Q: The target is a type II toxin-antitoxin system HicA family toxin from Akkermansia.

Target sequence: MRIRNLIAQLEDAGFVLVRTRGDHRIYEYRDATDHHLIAGVTIAGHDPDNAPPYLIREVRDAIEAAGGTWED

Starting antibody Fv: VH: EVQLLESGPELVRLGASVKVSCKASGYKLKDGQIYWVKQSHGKSLEWIGYIFIYVDYASYNQKFKGKATLTVDKSSSTAFMHLNSLTSEDSAVYYCARFVYRVRRGIIESYWGQGTSVTVSS VL: DIVMTQAAPSVPVTPGESVSISCRSSKSLLDSNGRTQLYWFLQRPGQSPQLLIYRASNRYSGVPDRFSGSGSGTAFTLRISKVEAEDVGVYYCMQTVEAPLTFGGGTKLDVK

Predicted starting complex, target first:
Amino acid sequence: MRIRNLIAQLEDAGFVLVRTRGDHRIYEYRDATDHHLIAGVTIAGHDPDNAPPYLIREVRDAIEAAGGTWED
Amino acid sequence: EVQLLESGPELVRLGASVKVSCKASGYKLKDGQIYWVKQSHGKSLEWIGYIFIYVDYASYNQKFKGKATLTVDKSSSTAFMHLNSLTSEDSAVYYCARFVYRVRRGIIESYWGQGTSVTVSS
Amino acid sequence: DIVMTQAAPSVPVTPGESVSISCRSSKSLLDSNGRTQLYWFLQRPGQSPQLLIYRASNRYSGVPDRFSGSGSGTAFTLRISKVEAEDVGVYYCMQTVEAPLTFGGGTKLDVK
Repeated sequence: MRIRNLIAQLEDAGFVLVRTRGDHRIYEYRDATDHHLIAGVTIAGHDPDNAPPYLIREVRDAIEAAGGTWED
Repeated sequence: EVQLLESGPELVRLGASVKVSCKASGYKLKDGQIYWVKQSHGKSLEWIGYIFIYVDYASYNQKFKGKATLTVDKSSSTAFMHLNSLTSEDSAVYYCARFVYRVRRGIIESYWGQGTSVTVSS
Repeated sequence: DIVMTQAAPSVPVTPGESVSISCRSSKSLLDSNGRTQLYWFLQRPGQSPQLLIYRASNRYSGVPDRFSGSGSGTAFTLRISKVEAEDVGVYYCMQTVEAPLTFGGGTKLDVK
């Protein structure tokens, strides 16, 4: 799975890019009412790169915290 | 199959409290969110709030802050809505709902409880 | 709050005819990621609401293709072609772009 696919899935789940620091992109999901931080994940690397397994797991966990589901 | 089963009808007195339950079956209530919706007789739907299960965080429509409290018991896969200080304006059908975005498929799944009728009498 | 307006509280229809149900929002429903956060629900008599259309135009799984959603910005339409008797109920639009989440007042489809 490529990093661009993980980012598309984060955006579809309502995550927003809030900071970029070098090749690190920080995505956050906040509730719409209080803007309370529900989940965050840092994406290291570039869009065409293959995502390492740990990053796929972290993105899955973040999406599930935000109310999405990751199909097994 | 995923189901949300709400507790049965409630007839309660002015000023009392009521707790509506929403039990998930066919699915473990570990993550995602549960929405609560009010439907007064002859009126539209109103969003009360939702609870993010994984982080155990409830967010409320300002109209219902102080009226409603949302909780979840993960071990029983049951969400709860507590309404306090009941008045006649609280008489309504209350729904719990779960929306699930299946990220890998890009589709949304929707599950609703059957509704809990709450009637407030003097 | 974003006000959702369904101007027609009721629409009579004969089976086999087509009907359109309108929904307007007081603000654009386009979110920061470029998605339109407009949803359509049907509540049949005695039942809980059920999802028909998500993000303005996507049919929910199992919804017949005679149901279609369209629109953008602040004006949205649910079209039902070849109405069947089972389509009776109240149709609600809903937005999720801003809290509080808000519903339209509903449009009852009165199948004659």

A: Every structure and outcome here is a computational prediction, not a laboratory measurement.

Q: With each chain numbered sequentially, and only antibody residues marked HC (heavy) or LC (light), what do HC Asp31→Asn, Tyr101→Arg and Val103→Pro do in round 1?

A: They are predicted to be tolerated, without gain, so the starting design stays. HC Asn31 removes a like charge near the target's Glu64, and HC Arg101 trades a hydrogen bond to Asp12 for one to the Ala66 backbone. HC Pro103, lacking an amide hydrogen, loses valine's backbone bond to Thr69.

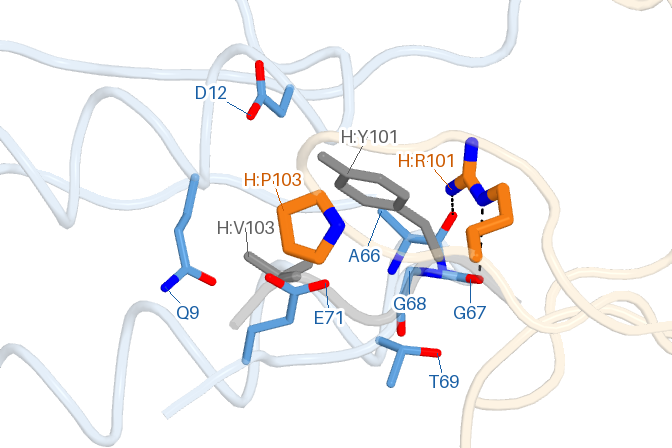
HC Tyr101→Arg and Val103→Pro near Asp12, Ala66 and Thr69, with old side chains gray, new ones orange and target residues blue. Each close-up shows one of several predicted models, with close polar atoms joined by dashes; only those that persist from model to model count as bonds in the text.

Q: Round 2 tries HC Tyr57→Trp, Tyr101→Leu and Arg104→Lys. What happens?

A: The predicted effect is neutral, and none is kept. HC Trp57 and HC Leu101 still touch Asp34 and Asp12 respectively, but lose the tyrosines' hydrogen bonds to them. Neighboring residues engage those acids, perhaps compensating.

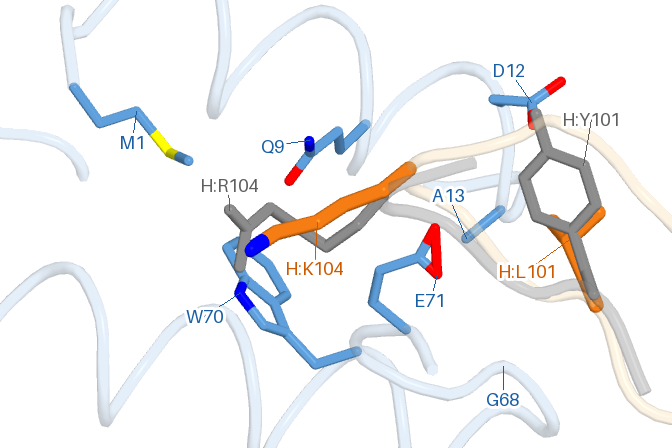
HC Tyr101→Leu and Arg104→Lys beside Asp12, Ala13 and Trp70.

Q: And round 3, with HC Phe52→Met, Tyr101→Gly and Arg102→Tyr?

A: This is predicted to be severely damaging. No reliable binding arrangement emerges, so explanations are tentative: the ring lying against Tyr29, Ile38 and Ala66 is gone, and glycine may loosen CDR-H3.

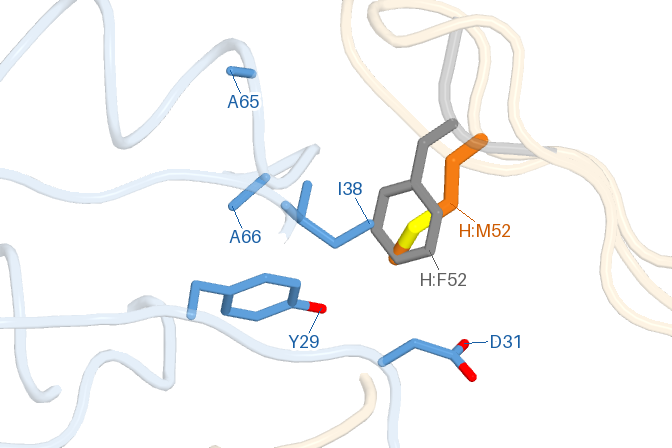
HC Phe52→Met with Tyr29, Ile38 and Ala66.

Q: How do HC Phe52→Trp, Val55→Asn and Tyr101→Phe fare in round 4?

A: They are predicted to be damaging. HC Trp52 adds a hydrogen bond to the target's Asp31, but polar HC Asn55 only grazes Ile38, where valine nestled, and HC Phe101 lacks the hydroxyl that bonded Asp12.

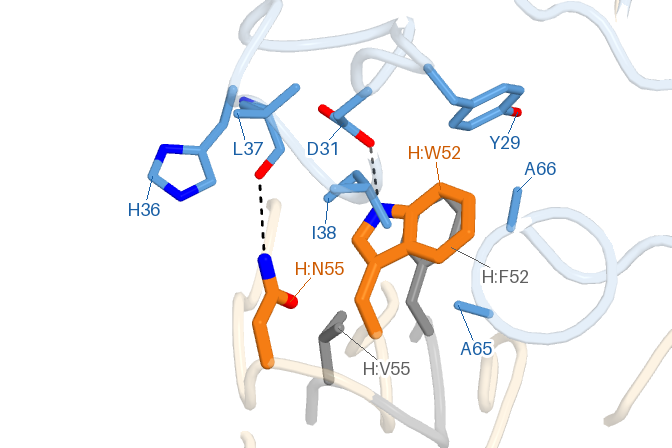
HC Phe52→Trp and Val55→Asn near the target's Asp31 and Ile38.

Q: What about HC Gly32→Thr, Tyr57→His and Arg105→Trp in round 5?

A: The prediction is again damaging. The antibody shifts, HC Thr32 loses glycine's backbone bond to Glu64, and HC Trp105 exchanges the Glu71 salt bridge for a hydrogen bond to Asp12. An added bond from HC His57 to the target's Asp31 apparently cannot compensate.

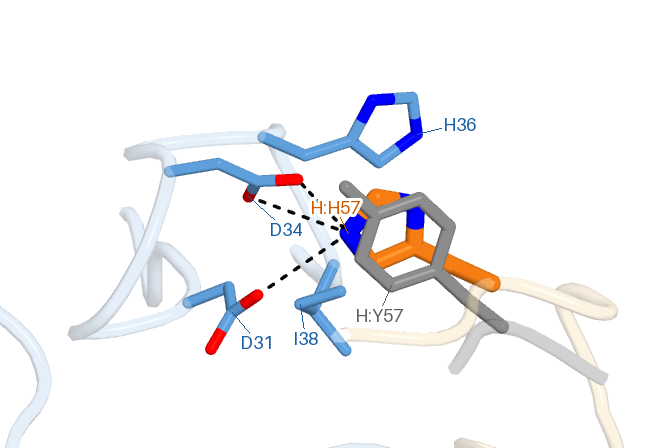
HC Tyr57→His among the target's Asp31, Asp34 and His36.

Q: Round 6 combines HC Tyr101→Arg and Arg104→Ala with LC Ala99→Gly. The result?

A: It is predicted to be advantageous and becomes the best design so far. HC Arg101 hydrogen-bonds to the backbones of Ala13 and Ala66, at helix ends where exposed carbonyls suit a positive group. LC Gly99 gains a backbone bond to Ala32, while HC Ala104 largely releases Met1 and Trp70. No mutation can be credited alone.

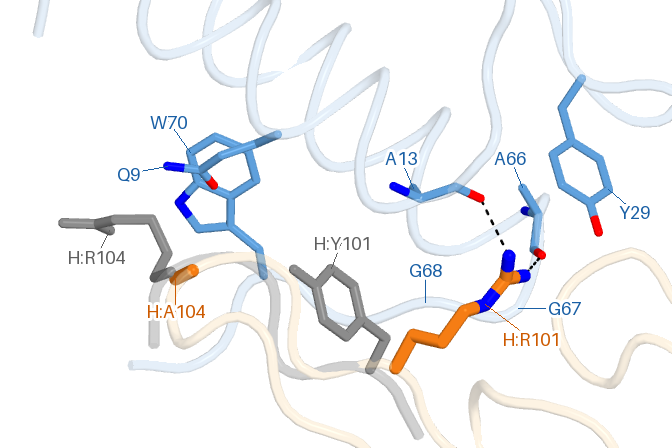
HC Tyr101→Arg and Arg104→Ala near Ala13, Ala66 and Trp70.

Q: What follows from HC Tyr50→His, HC Ser59→His and LC Asn33→Lys in round 7?

A: A strongly damaging effect is predicted. LC Lys33 loses asparagine's hydrogen bonds to the Glu11 and Phe15 backbones. The histidines bond to the target's Asp31–Asp34 loop, but LC Gly99 loses its bond there.

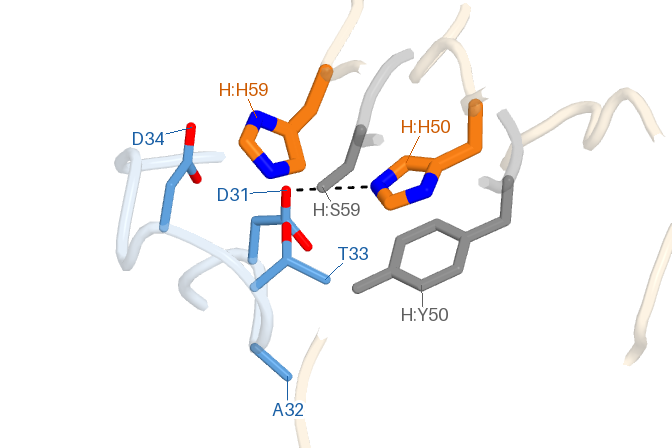
HC Ser59→His and Tyr50→His beside the target's Asp31, Thr33 and Asp34.

Q: And HC Asp31→Asn, HC Tyr54→Ala and LC Gly99→Ala in round 8?

A: These are predicted to be tolerated, but are not adopted. HC Ala54 still touches Ala65, suggesting the ring is dispensable. Relief of repulsion near Glu64 may offset LC Ala99 losing the Ala32 backbone bond.

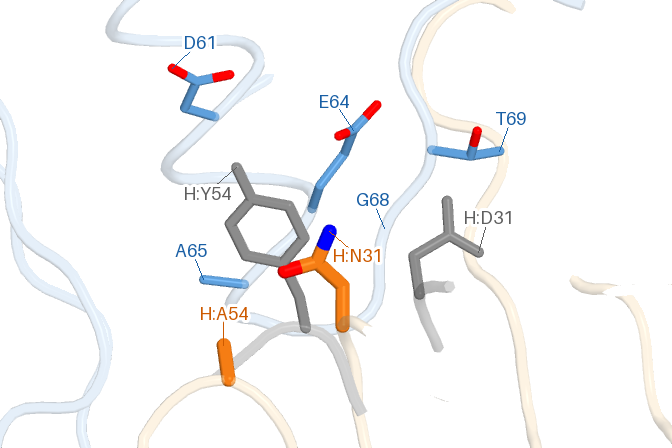
HC Asp31→Asn and Tyr54→Ala near Glu64 and Ala65.

Q: Round 9 brings HC Tyr54→Phe, HC Arg102→Leu and LC Gly99→Asp. How does it fare?

A: It is predicted to be highly damaging. HC Leu102 cannot keep arginine's salt bridge to Glu71, and LC Asp99 puts negative charge beside the target's Asp31. Both plausibly suit this acidic surface poorly.

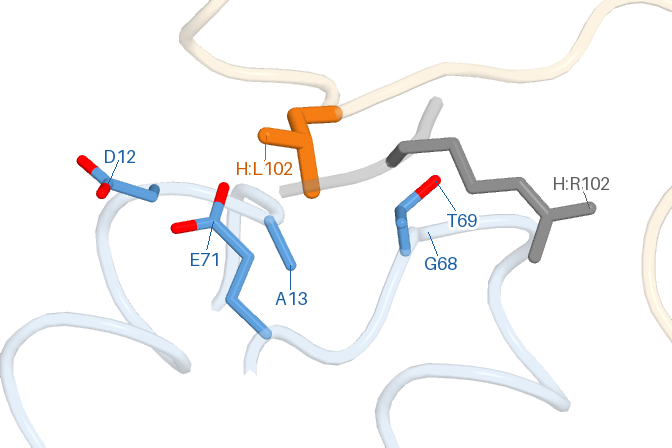
HC Arg102→Leu near Thr69 and Glu71, with the old binder overlaid on the new pose.

Q: What do HC Phe52→Asn, HC Val103→Pro and LC Ser32→Pro do in round 10?

A: Together they are predicted to be advantageous, and all carry forward. HC Asn52 replaces aromatic packing with a hydrogen bond to the Ala65 backbone. HC Pro103 gives up the Thr69 bond but lies against Gln9, Asp12, Ala13 and Ile63, while LC Pro32 meets Val16. The prolines may also stiffen their loops.

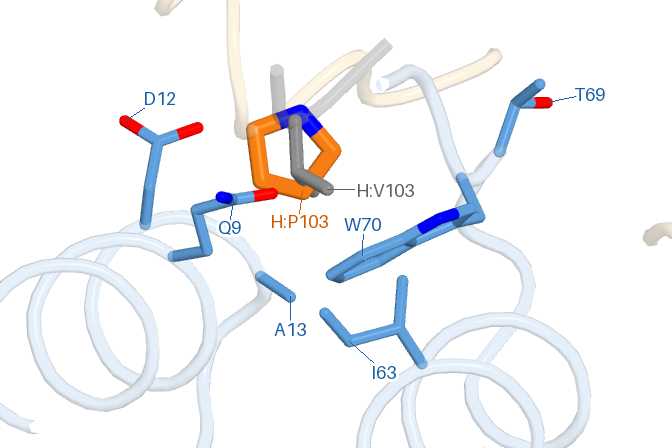
HC Val103→Pro with Gln9, Asp12, Ala13 and Ile63.

Q: And round 11, with HC Pro103→Val, HC Gly106→Asn and LC Gly99→Ala?

A: The set is predicted to be very damaging. HC Val103 regains the Thr69 bond, but the Ala32 backbone bond disappears, as does LC Arg55's salt bridge to Asp12. Since LC Ala99 is tolerated in round 8, the contacts only partly explain so large a drop.

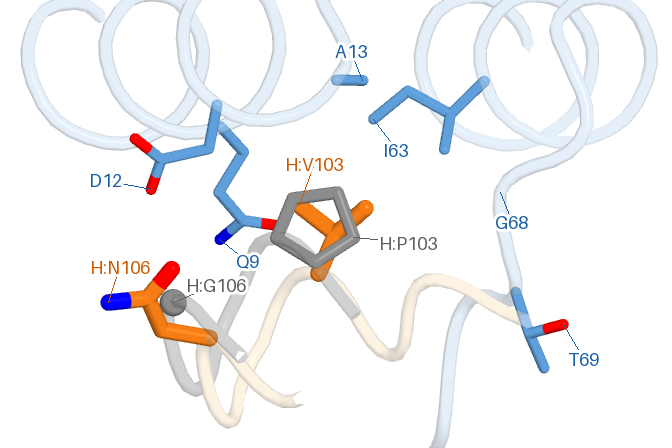
HC Pro103→Val and Gly106→Asn near Gln9, Asp12 and Thr69.

Q: How about HC Gly32→Arg, HC Ser59→Ala and LC Gly99→Lys in round 12?

A: They are predicted to be severely damaging, leaving the antibody's placement uncertain. Long side chains may not fit where the glycines sit, and alanine removes the hydroxyl that bonded the target's Asp31.

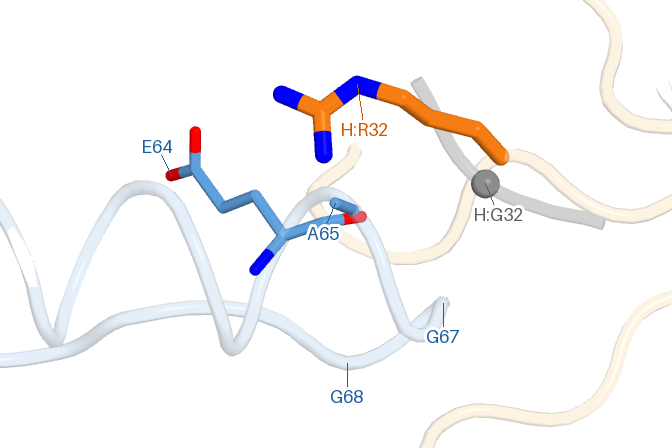
HC Gly32→Arg near Glu64 and Gly67, overlaid on the earlier pose.

Q: Round 13 tries HC Asp31→Asn, HC Tyr54→Val and LC Leu101→Phe. What happens?

A: Predicted to be advantageous, this becomes the best design so far. HC Asn31 sheds the repulsion with Glu64 and bonds to the Gly68 backbone. HC Val54 keeps contact with Ala65, and the larger LC Phe101 reaches Ala32, where leucine had no consistent contact.

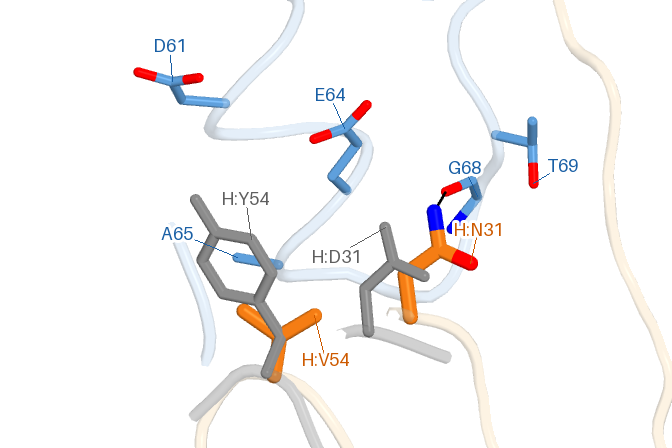
HC Tyr54→Val and Asp31→Asn beside Glu64, Ala65 and Gly68.

Q: What of HC Arg101→Tyr, HC Pro103→Lys and LC Arg35→Asn in round 14?

A: The prediction is strongly damaging. HC Tyr101 loses arginine's bonds to Ala13, Ala66 and Tyr29, and HC Lys103 retains only Gln9. Salt bridges vanish too, including LC Arg35's to Asp12.

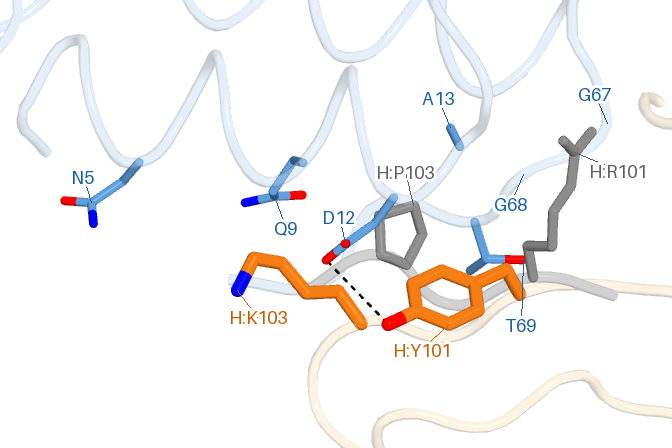
HC Arg101→Tyr and Pro103→Lys near Gln9, Asp12 and Ala13.

Q: And HC Gly32→Thr, Phe99→Tyr and Arg101→Ile in round 15?

A: They are predicted to be tolerated, though not kept. HC Thr32 and HC Tyr99 hardly engage the target. HC Ile101 preserves the Thr69 backbone bond but loses arginine's side-chain bonds, and the contacts do not explain why that costs so little.

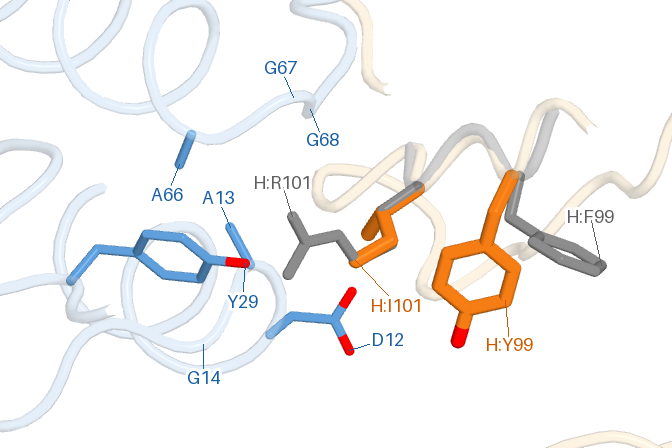
HC Arg101→Ile and Phe99→Tyr with Ala13, Tyr29 and Gly67.

Q: Round 16 makes LC Arg35→Asn, Gly99→Leu and Phe101→Trp. The outcome?

A: A severely damaging effect is predicted, with no dependable model of the complex. Asparagine cannot form the Asp12 salt bridge, and extra bulk may crowd Ala32.

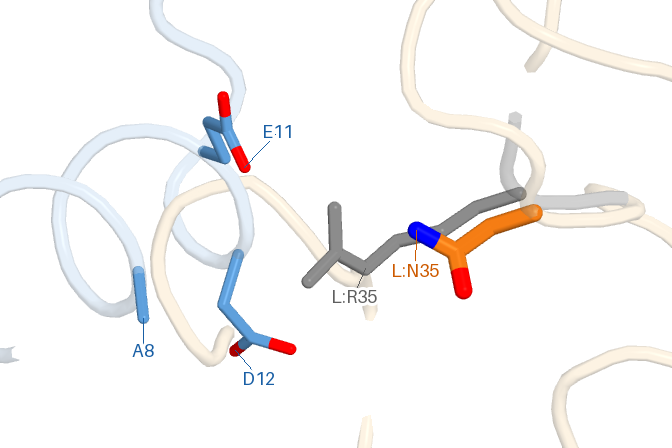
LC Arg35→Asn near Glu11 and Asp12, overlaid on the earlier pose.

Q: How do HC Tyr57→Gly, LC Pro32→Ser and LC Arg35→Tyr fare in round 17?

A: They too are predicted to be severely damaging. The binding geometry is unresolved, but likely costs are the ring covering His36 and Ile38, the Val16 contact and the positive charge facing Asp12.

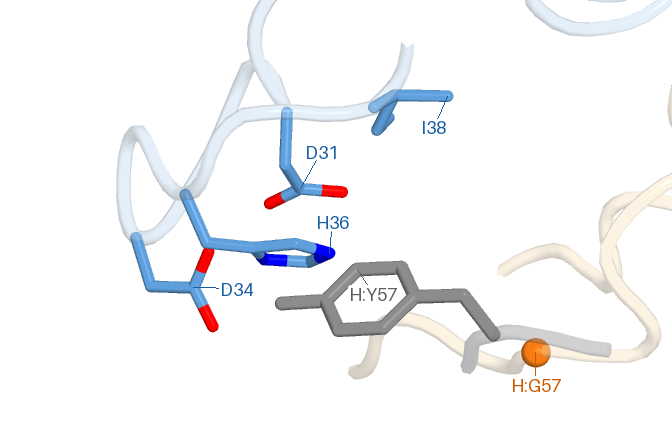
HC Tyr57→Gly with Asp34, His36 and Ile38.

Q: What about HC Asn31→Gly, Tyr50→Phe and Arg105→Asn in round 18?

A: This is predicted to be highly damaging. Each removes a polar link to the target: respectively the Gly68 backbone bond, the hydrogen bond to Asp31 and the Glu71 salt bridge.

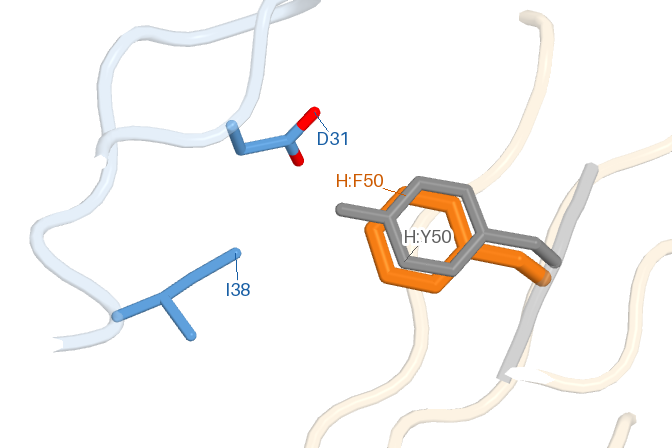
HC Tyr50→Phe beside the target's Asp31 and Ile38.

Q: Which design is best overall?

A: The round 13 design, which includes the mutations of rounds 6 and 10. It is predicted to be far better than the start, with a confidently modelled interface.

Its sequence: VH: EVQLLESGPELVRLGASVKVSCKASGYKLKNGQIYWVKQSHGKSLEWIGYINIVVDYASYNQKFKGKATLTVDKSSSTAFMHLNSLTSEDSAVYYCARFVRRPARGIIESYWGQGTSVTVSS VL: DIVMTQAAPSVPVTPGESVSISCRSSKSLLDPNGRTQLYWFLQRPGQSPQLLIYRASNRYSGVPDRFSGSGSGTAFTLRISKVEAEDVGVYYCMQTVEGPFTFGGGTKLDVK

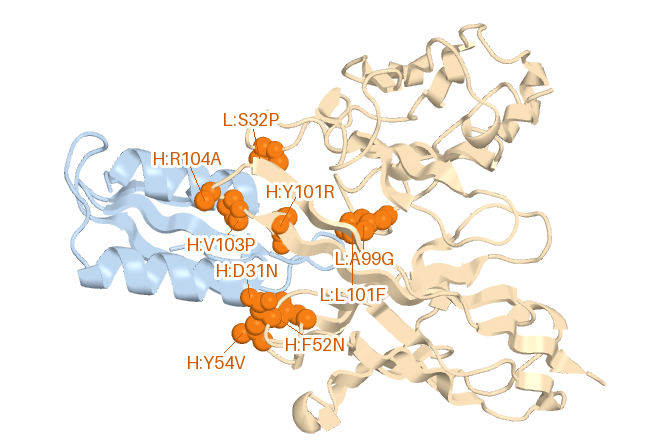
The final complex, with the target pale blue, the binder pale orange and side chains differing from the start as orange spheres.

Q: What does this target want from a binder?

A: The predictions favor positive charges facing its acids: LC Arg35 and LC Arg55 at Asp12, and HC Arg105 at Glu71. They favor hydroxyls on HC Tyr50, HC Tyr57 and HC Ser59 for the target's Asp31–Asp34 loop. Exposed target backbone suits hydrogen-bond donors such as HC Asn31, HC Asn52, LC Asn33 and HC Arg101, although that arginine appears replaceable. Nonpolar contact comes from HC Val54, HC Pro103, LC Pro32 and LC Phe101.

Because the mutations come in groups, single-position lessons remain inferences. Still, the predictions favor keeping LC position 99 small and uncharged, preferably glycine, and disfavor adding acid beside acid or removing the arginines that form salt bridges.